Mutating a nanobody against a 3-hydroxyacyl-[acyl-carrier-protein] dehydratase

Target, from Actinomycetes: MTKSRRFDADALQRMLPHRQPFALLDRVEVSEPGANGVGLKNISISDPVFAGHFPGHAVYPGVLLIEAAGHTCGIVENAAAEADAPPKLGYLAGIRKFSFKQTVHPGDQVEFHVRRRAVLGDLFEYECRLIVDTKTVAEGNIAVATRPIEG

Starting nanobody: QVQLVESGGGLVQAGGSLRLSCAVSGRTSDIFLVGWFRQAPGKEREFVATIQVITGKTLYADSVKGRFTISRDTAKNMVFLQMNSLKIEDTALYYCAVASPWDYRDVGDPSSYPYWGQGTQVTVSS

The predicted pose of the binder on its target:
């Protein structure tokens, strides 16, 4: 049982409440629900963030890379949810030992490799490795907490 | 666990061609790159070529650029190395290897590859 599930951009919009400018991922492949997945983002000069970050020197913000990793973790958890489970929002609850090894620029395609390391109630700890063209650009751990969606 | 089985090695004359195959099986969730290394007698293993499994992007060592082509058949979990214009210095034991993102340091660093095949011999004669 090694089939991955691929979620394209349209599927991600149906699964997550995020919309532009916070619809960060182009695709997610979940290899094991609640365990492993890979998010994919194409970094485009057309992203409005580059108007401010930075004029004349386009560098994708590291904090948005962490956020996109969190969205990837959210999809991996969503793929594991019971069919009758109530809907939940995922929040970044912690960031640990995150380091940025190389800057990310327009034209880069970022792979967000995530794997779950721990579960404590509604708190989910993930390892993250972010890769562009066979080079690690960032790595670290994040914790995602889930909360029920109140009407 | 990922398991790798190489095939397609043999004896070939200089200027000839061979196609190596690597059958990849087991848990694919840990696969980031599938690549080829080679080791000539008395030398260290050296990087030859790799393919990223999600994006399909390839990278080649300078010594094989333009002569070797790596490709993948995702339906069969197979990776191929087409070797053209073979030279005597291409003689080596060729290994298929899989990199994991969790142990990954560099494409050319063997420690980035937790899984290896047993190798297939390519011998190029004059």
């Amino acid at each position: 049982m090694t089939k991955s599930r691929r979620f394209d951009a349209d599927a991600l919009q149906r699964m997550l409440p995020h919309r532009q400018p916070f619809a960060l991922l182009d695709r997610v492949e979940v290899s094991e629900p609640g365990a492993n997945g890979v998010g994919l983002k194409n970094i485009s000069i057309s992203d409005p963030v580059f108007a401010g970050h930075f004029p004349g020197h386009a560098v994708y913000p590291g904090v948005l890379l962490i956020e996109a990793a969190g969205h990837t973790c959210g999809i991996v958890e969503n793929a594991a949810a019971e069919a009758d489970a109530p809907p939940k929002l995922g929040y970044l609850a912690g960031i640990r030992k995150f380091s940025f090894k190389q800057t990310v620029h327009p034209g880069d395609q970022v792979e967000f490799h995530v794997r779950r390391r721990a579960v404590l109630g509604d708190l989910f700890e993930y390892e993250c490795r972010l890769i562009v063209d066979t080079k690690t650009v960032a790595e670290g751990n994040i914790a995602v907490a889930t909360r029920p969606i109140e009407g | 666990q990922v398991q790798l089985v190489e095939s397609g090695g043999g004896l070939v004359q200089a200027g000839g061609s061979l196609r190596l195959s690597c059958a990849v099986s087991g848990r694919t969730s840990d696969i980031f790159l599938v690549g080829w290394f080679r080791q000539a007698p008395g030398k260290e293993r050296e990087f030859v070529a790799t393919i990223q499994v999600i994006t399909g992007k390839t990278l080649y060592a300078d010594s094989v650029k333009g002569r070797f082509t790596i490709s993948r058949d995702t339906a069969k979990n197979m990776v191929f190395l087409q070797m053209n214009s073979l030279k005597i210095e291409d003689t080596a034991l060729y290994y298929c290897a899989v990199a994991s993102p969790w142990d990954y340091r560099d494409v050319g660093d063997p420690s980035s590859y937790p899984y290896w095949g047993q190798g297939t011999q390519v011998t190029v004669s004059s």

Both chains are numbered sequentially. The site is mostly strands, where the target presents E111, H113, R129 and I131, plus a loop carrying D133 and T134. All three CDRs reach it. Every structure and every change in binding here is a computed estimate rather than a measurement. Mutated positions are the binder's, and the parent is the best design so far.

In S29T/Y104K, S29 starts against target N36, while CDR3's Y104 rests on target T134 and hydrogen bonds to its backbone. This variant is a much weaker predicted binder than the parent. It has no reliable pose. Losing the tyrosine is a plausible cause, though the mutations are not separated.

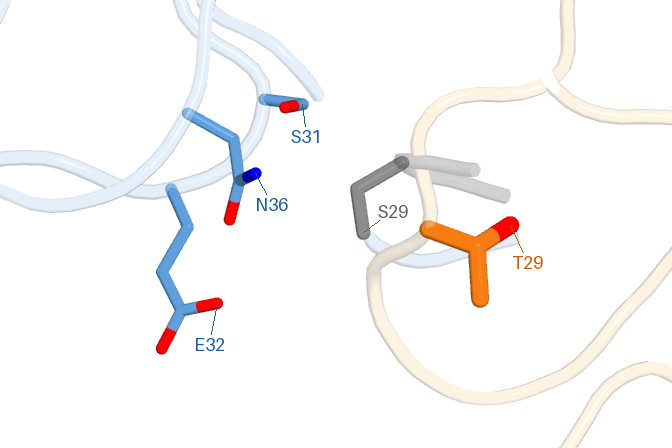
S29T near target S31, E32 and N36, with the old side chain gray, the new one orange and target residues blue. Each close-up shows one of several predicted models, with close polar atoms joined by dashes; a bond that most other predictions lack is treated as absent in the text.

F32W/G56D changes a CDR1 phenylalanine lying on target H113 and I131, and a CDR2 glycine with no lasting contact. With these in the binder, predicted affinity rises, and this becomes the parent. W32 keeps both contacts and adds a hydrogen bond to target E111, while binder P101 and W102 gain backbone hydrogen bonds to target R129. D56 stays off the target, so the indole, a donor phenylalanine lacks, is the likelier contributor.

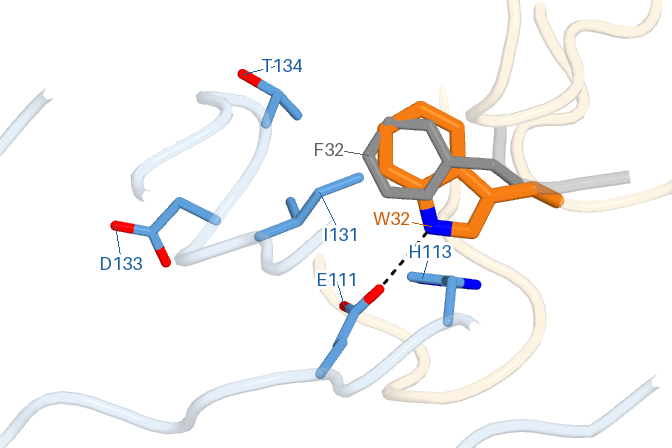
F32W among target E111, H113 and I131.

W32V replaces that ring over target E111, H113 and I131. Modelled binding gets far worse. No dependable pose emerges, probably because valine can neither cover the patch nor donate a hydrogen bond.

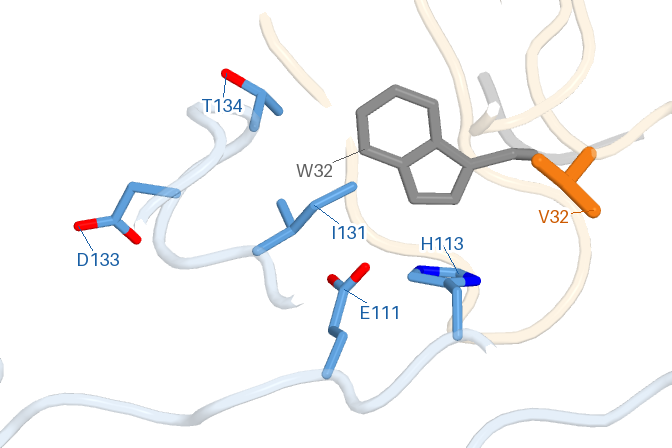
W32V beside target E111, H113 and I131.

In CDR2, Q52N/L59K shortens a glutamine hydrogen bonded to target E111 and replaces a leucine with no persistent contact. The pair is a predicted gain and is carried forward. N52 keeps the bond, and K59 meets target D133 and T134, taking over a salt bridge to D133 from binder K57. W32 now reaches target T134 too. A better fit to this acidic loop may explain it, but neither mutation is tested alone.

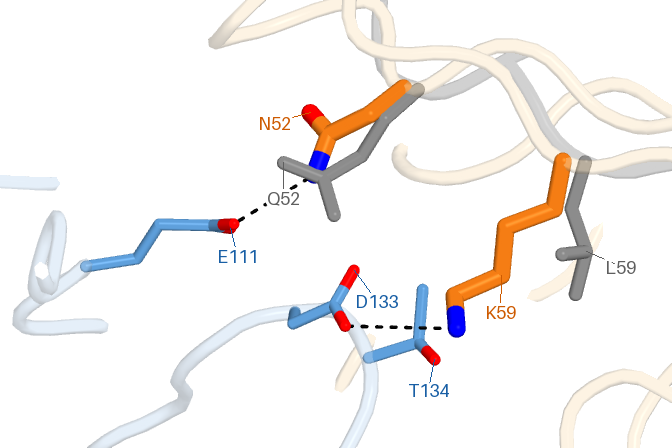
Q52N and L59K with target E111, D133 and T134.

S29H/V107A alters the serine against target N36 and a CDR3 valine grazing target T134. It likely makes a looser binder than the parent. H29 still meets N36, but A107 loses touch. Binder R27 loses its salt bridge to target E32, and the bridge to target D133 reverts from K59 to K57, which may account for the cost.

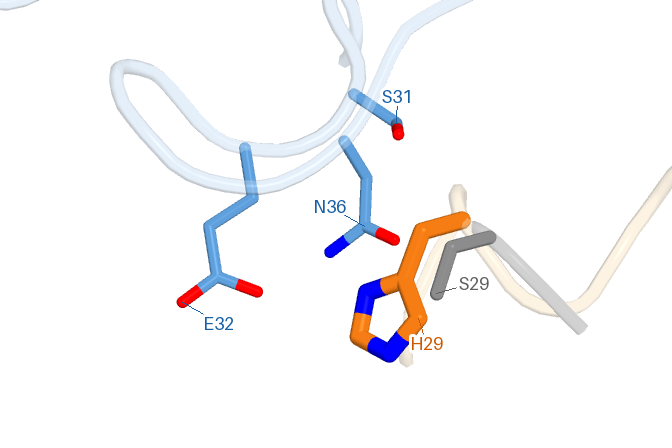
S29H near target S31, E32 and N36.

I31T changes a CDR1 isoleucine that only brushes target M1. The predicted consequence is weakened binding. T31 has no stable contact, and binder T28 and N77 let go of target T2 and M1, respectively. Isoleucine may help position CDR1 against the target's N-terminus.

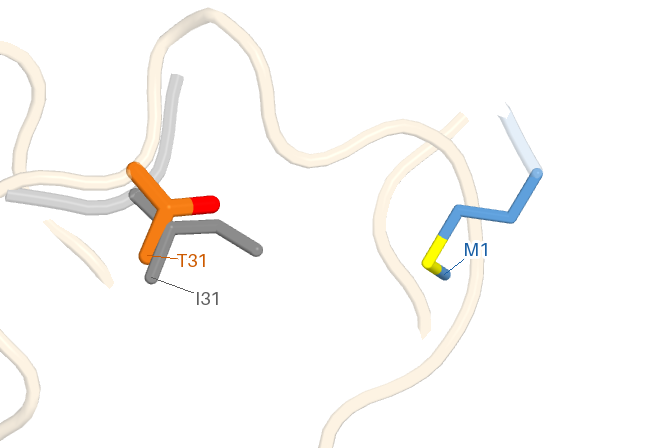
I31T next to target M1.

I31V/T55N trims the same isoleucine and replaces a CDR2 threonine nestled against target Q109 and E111. This variant is predicted to bind more weakly than the parent. V31 loses M1, while N55 hydrogen bonds to both Q109 and E111. The new bonds evidently do not ensure a net gain, and shrinking residue 31 could again be the problem.

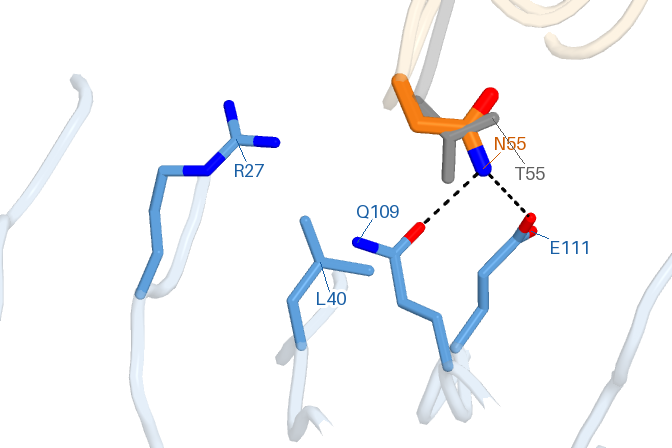
T55N with target L40, Q109 and E111.

G26I/Y104D replaces a glycine skimming target M1 and T2, and the tyrosine on target T134. Computed affinity falls. Neither new residue holds a contact, and binder R27 and T28 lose their links to target E32 and T2. Both a disturbed CDR1 and the missing ring could contribute.

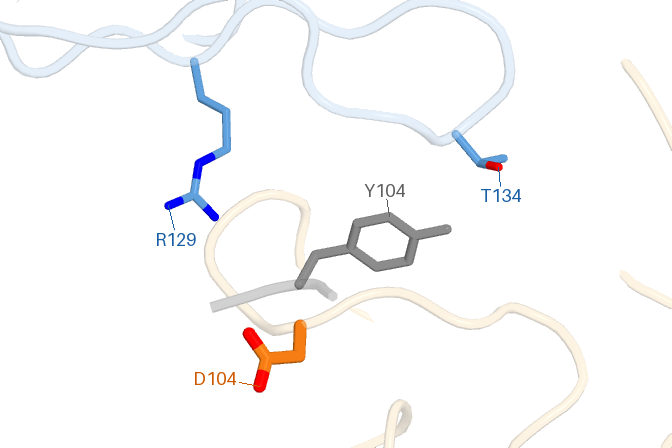
Y104D near target R129 and T134.

S29N/I54T changes the serine by target N36 and a CDR2 isoleucine that leans on target V38, with a backbone hydrogen bond to target R27. Predicted binding gets worse. N29 hydrogen bonds to target E32 and T54 keeps both contacts, so the contacts offer no clear explanation.

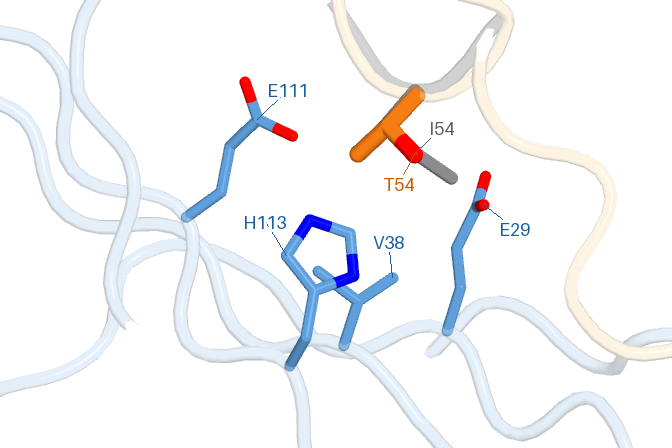
I54T with target E29, V38, E111 and H113.

T58P changes a CDR2 threonine that has no regular contact with the target. It is a computed gain for binding and becomes the parent. Proline makes no contact either. It may stiffen the backbone between binder K57 and K59, but the contacts cannot show that.

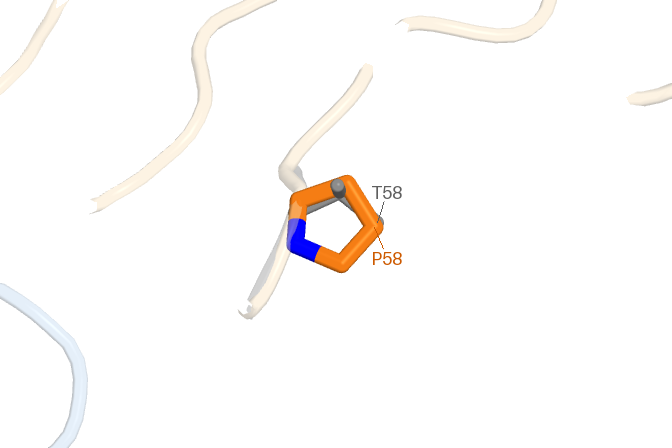
T58P, with no target residue close enough to draw.

I31F/W32K swaps the isoleucine near target M1 and the tryptophan spanning target E111, H113, I131 and T134. It likely makes a far looser binder, and no convincing pose is found. Lysine could in principle pair with E111 but lacks a flat ring, which fits the W32V result. F31 may share the blame.

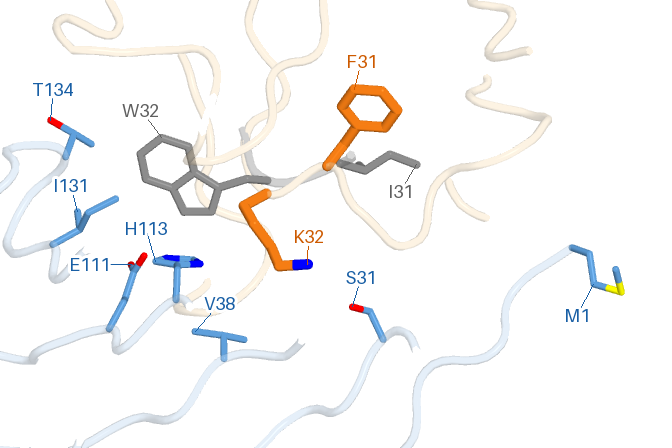
I31F and W32K near target M1, E111, H113 and I131.

T55Y enlarges the threonine against target Q109 and E111. The modelled consequence is greatly weakened binding. Tyrosine keeps both neighbours, reaches target L40 and hydrogen bonds to the backbone of target V110. These added contacts do not explain the loss, although the ring may be awkward to accommodate.

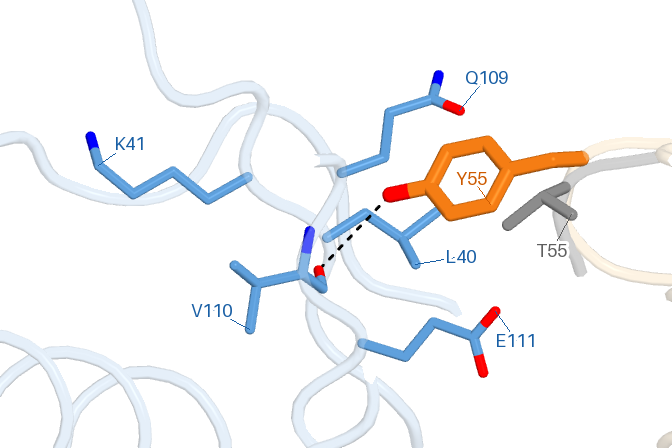
T55Y among target L40, Q109, V110 and E111.

G26R/N52T replaces the glycine just touching target T2 and the asparagine bonded to target E111. This variant is a far weaker predicted binder than the parent. R26 finds no partner, and T52 only grazes target E111 and T134, perhaps being too short to bond. As with G26I/Y104D, binder R27 and T28 lose their polar links, and binder R72 now sits near the like-charged target R6.

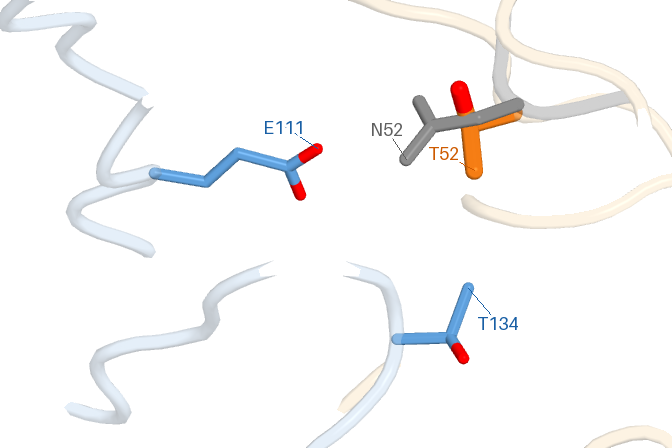
N52T beside target E111 and T134.

L33N/D103E changes a CDR1 leucine against target T134 and a CDR3 aspartate at the fringe of target R129. Predicted affinity falls. E103 remains marginal, N33 loses T134, and binder T28 loses its bond to target T2. The missing leucine packing is the more visible explanation.

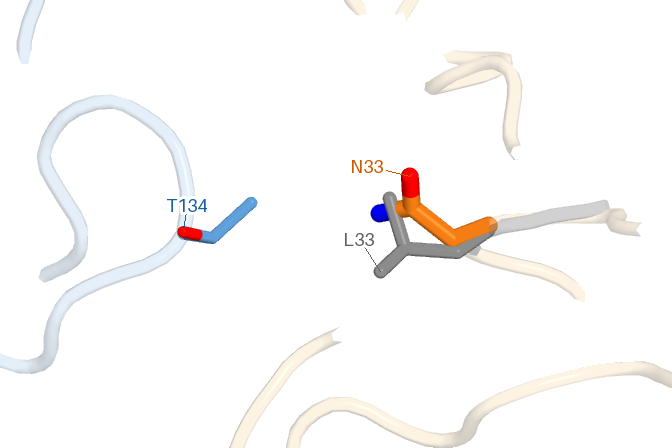
L33N near target T134.

Y104R changes only the tyrosine that rests on and bonds to target T134. Modelled binding gets worse. Arginine makes no lasting contact, and binder K59 loses its bridge to target D133. With lysine and aspartate also appearing in poorer mutants, the tyrosine itself seems to matter.

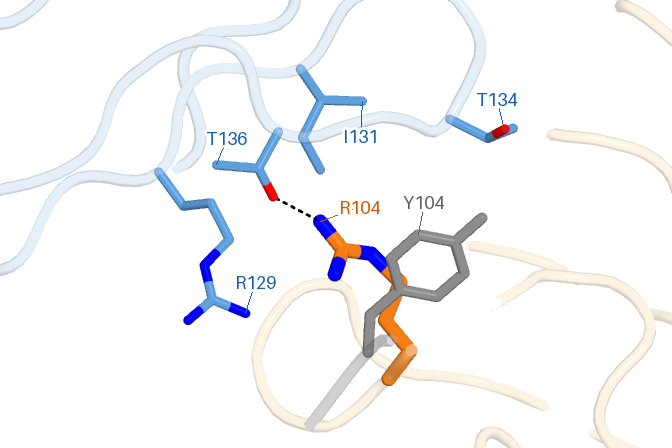
Y104R with target R129, I131 and T134.

W102E replaces the CDR3 tryptophan lying across target H113, V114, R115, E127, C128 and R129, with a backbone hydrogen bond to R129. It is a large predicted loss, leaving no trustworthy pose. Despite the nearby arginines, this surface seems to need a broad ring more than a counter-charge.

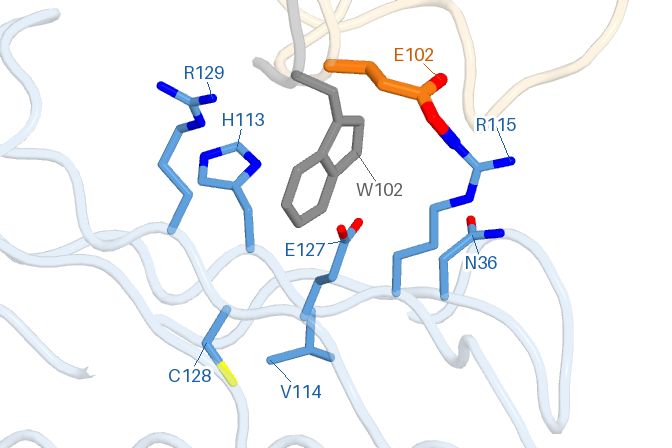
W102E among target H113, R115, E127 and R129.

I54Q/W102D changes the isoleucine on target V38 along with that same tryptophan. It likely makes the binder much looser than the parent. Again no pose is reliable, and given W102E, losing the indole could be enough to explain it.

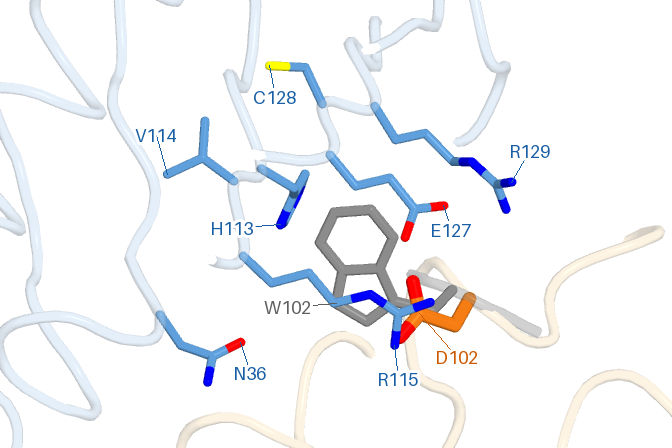
W102D, laid onto the earlier design's pose, near target H113, R115, E127 and R129.

The best design is F32W/Q52N/G56D/T58P/L59K, with a confidently modelled interface and far better predicted binding than the start.

Final sequence: QVQLVESGGGLVQAGGSLRLSCAVSGRTSDIWLVGWFRQAPGKEREFVATINVITDKPKYADSVKGRFTISRDTAKNMVFLQMNSLKIEDTALYYCAVASPWDYRDVGDPSSYPYWGQGTQVTVSS

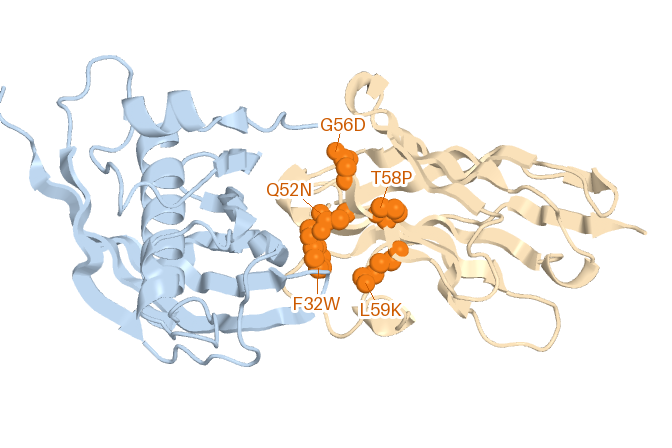
The final complex, with the target pale blue, the binder pale orange and side chains that differ from the start as orange spheres.

Above all, the predictions favor two binder tryptophans: W32 covering target H113 and I131 while bonding to E111, and W102 spread between target R115, E127 and R129. They also favor tyrosine at 104 against target T134, a compact threonine at 55, isoleucine at 31 and proline at 58.

With less certainty, since these changed only in pairs, they favor an amide at 52 for target E111, lysine at 59 for target D133, and keeping binder G26, S29, L33 and I54. They argue against small or charged replacements for the aromatic anchors, a bulky ring at 55, and changes that loosen CDR1 from target T2 and E32. Extra hydrogen bonds alone are no guarantee of better predicted binding.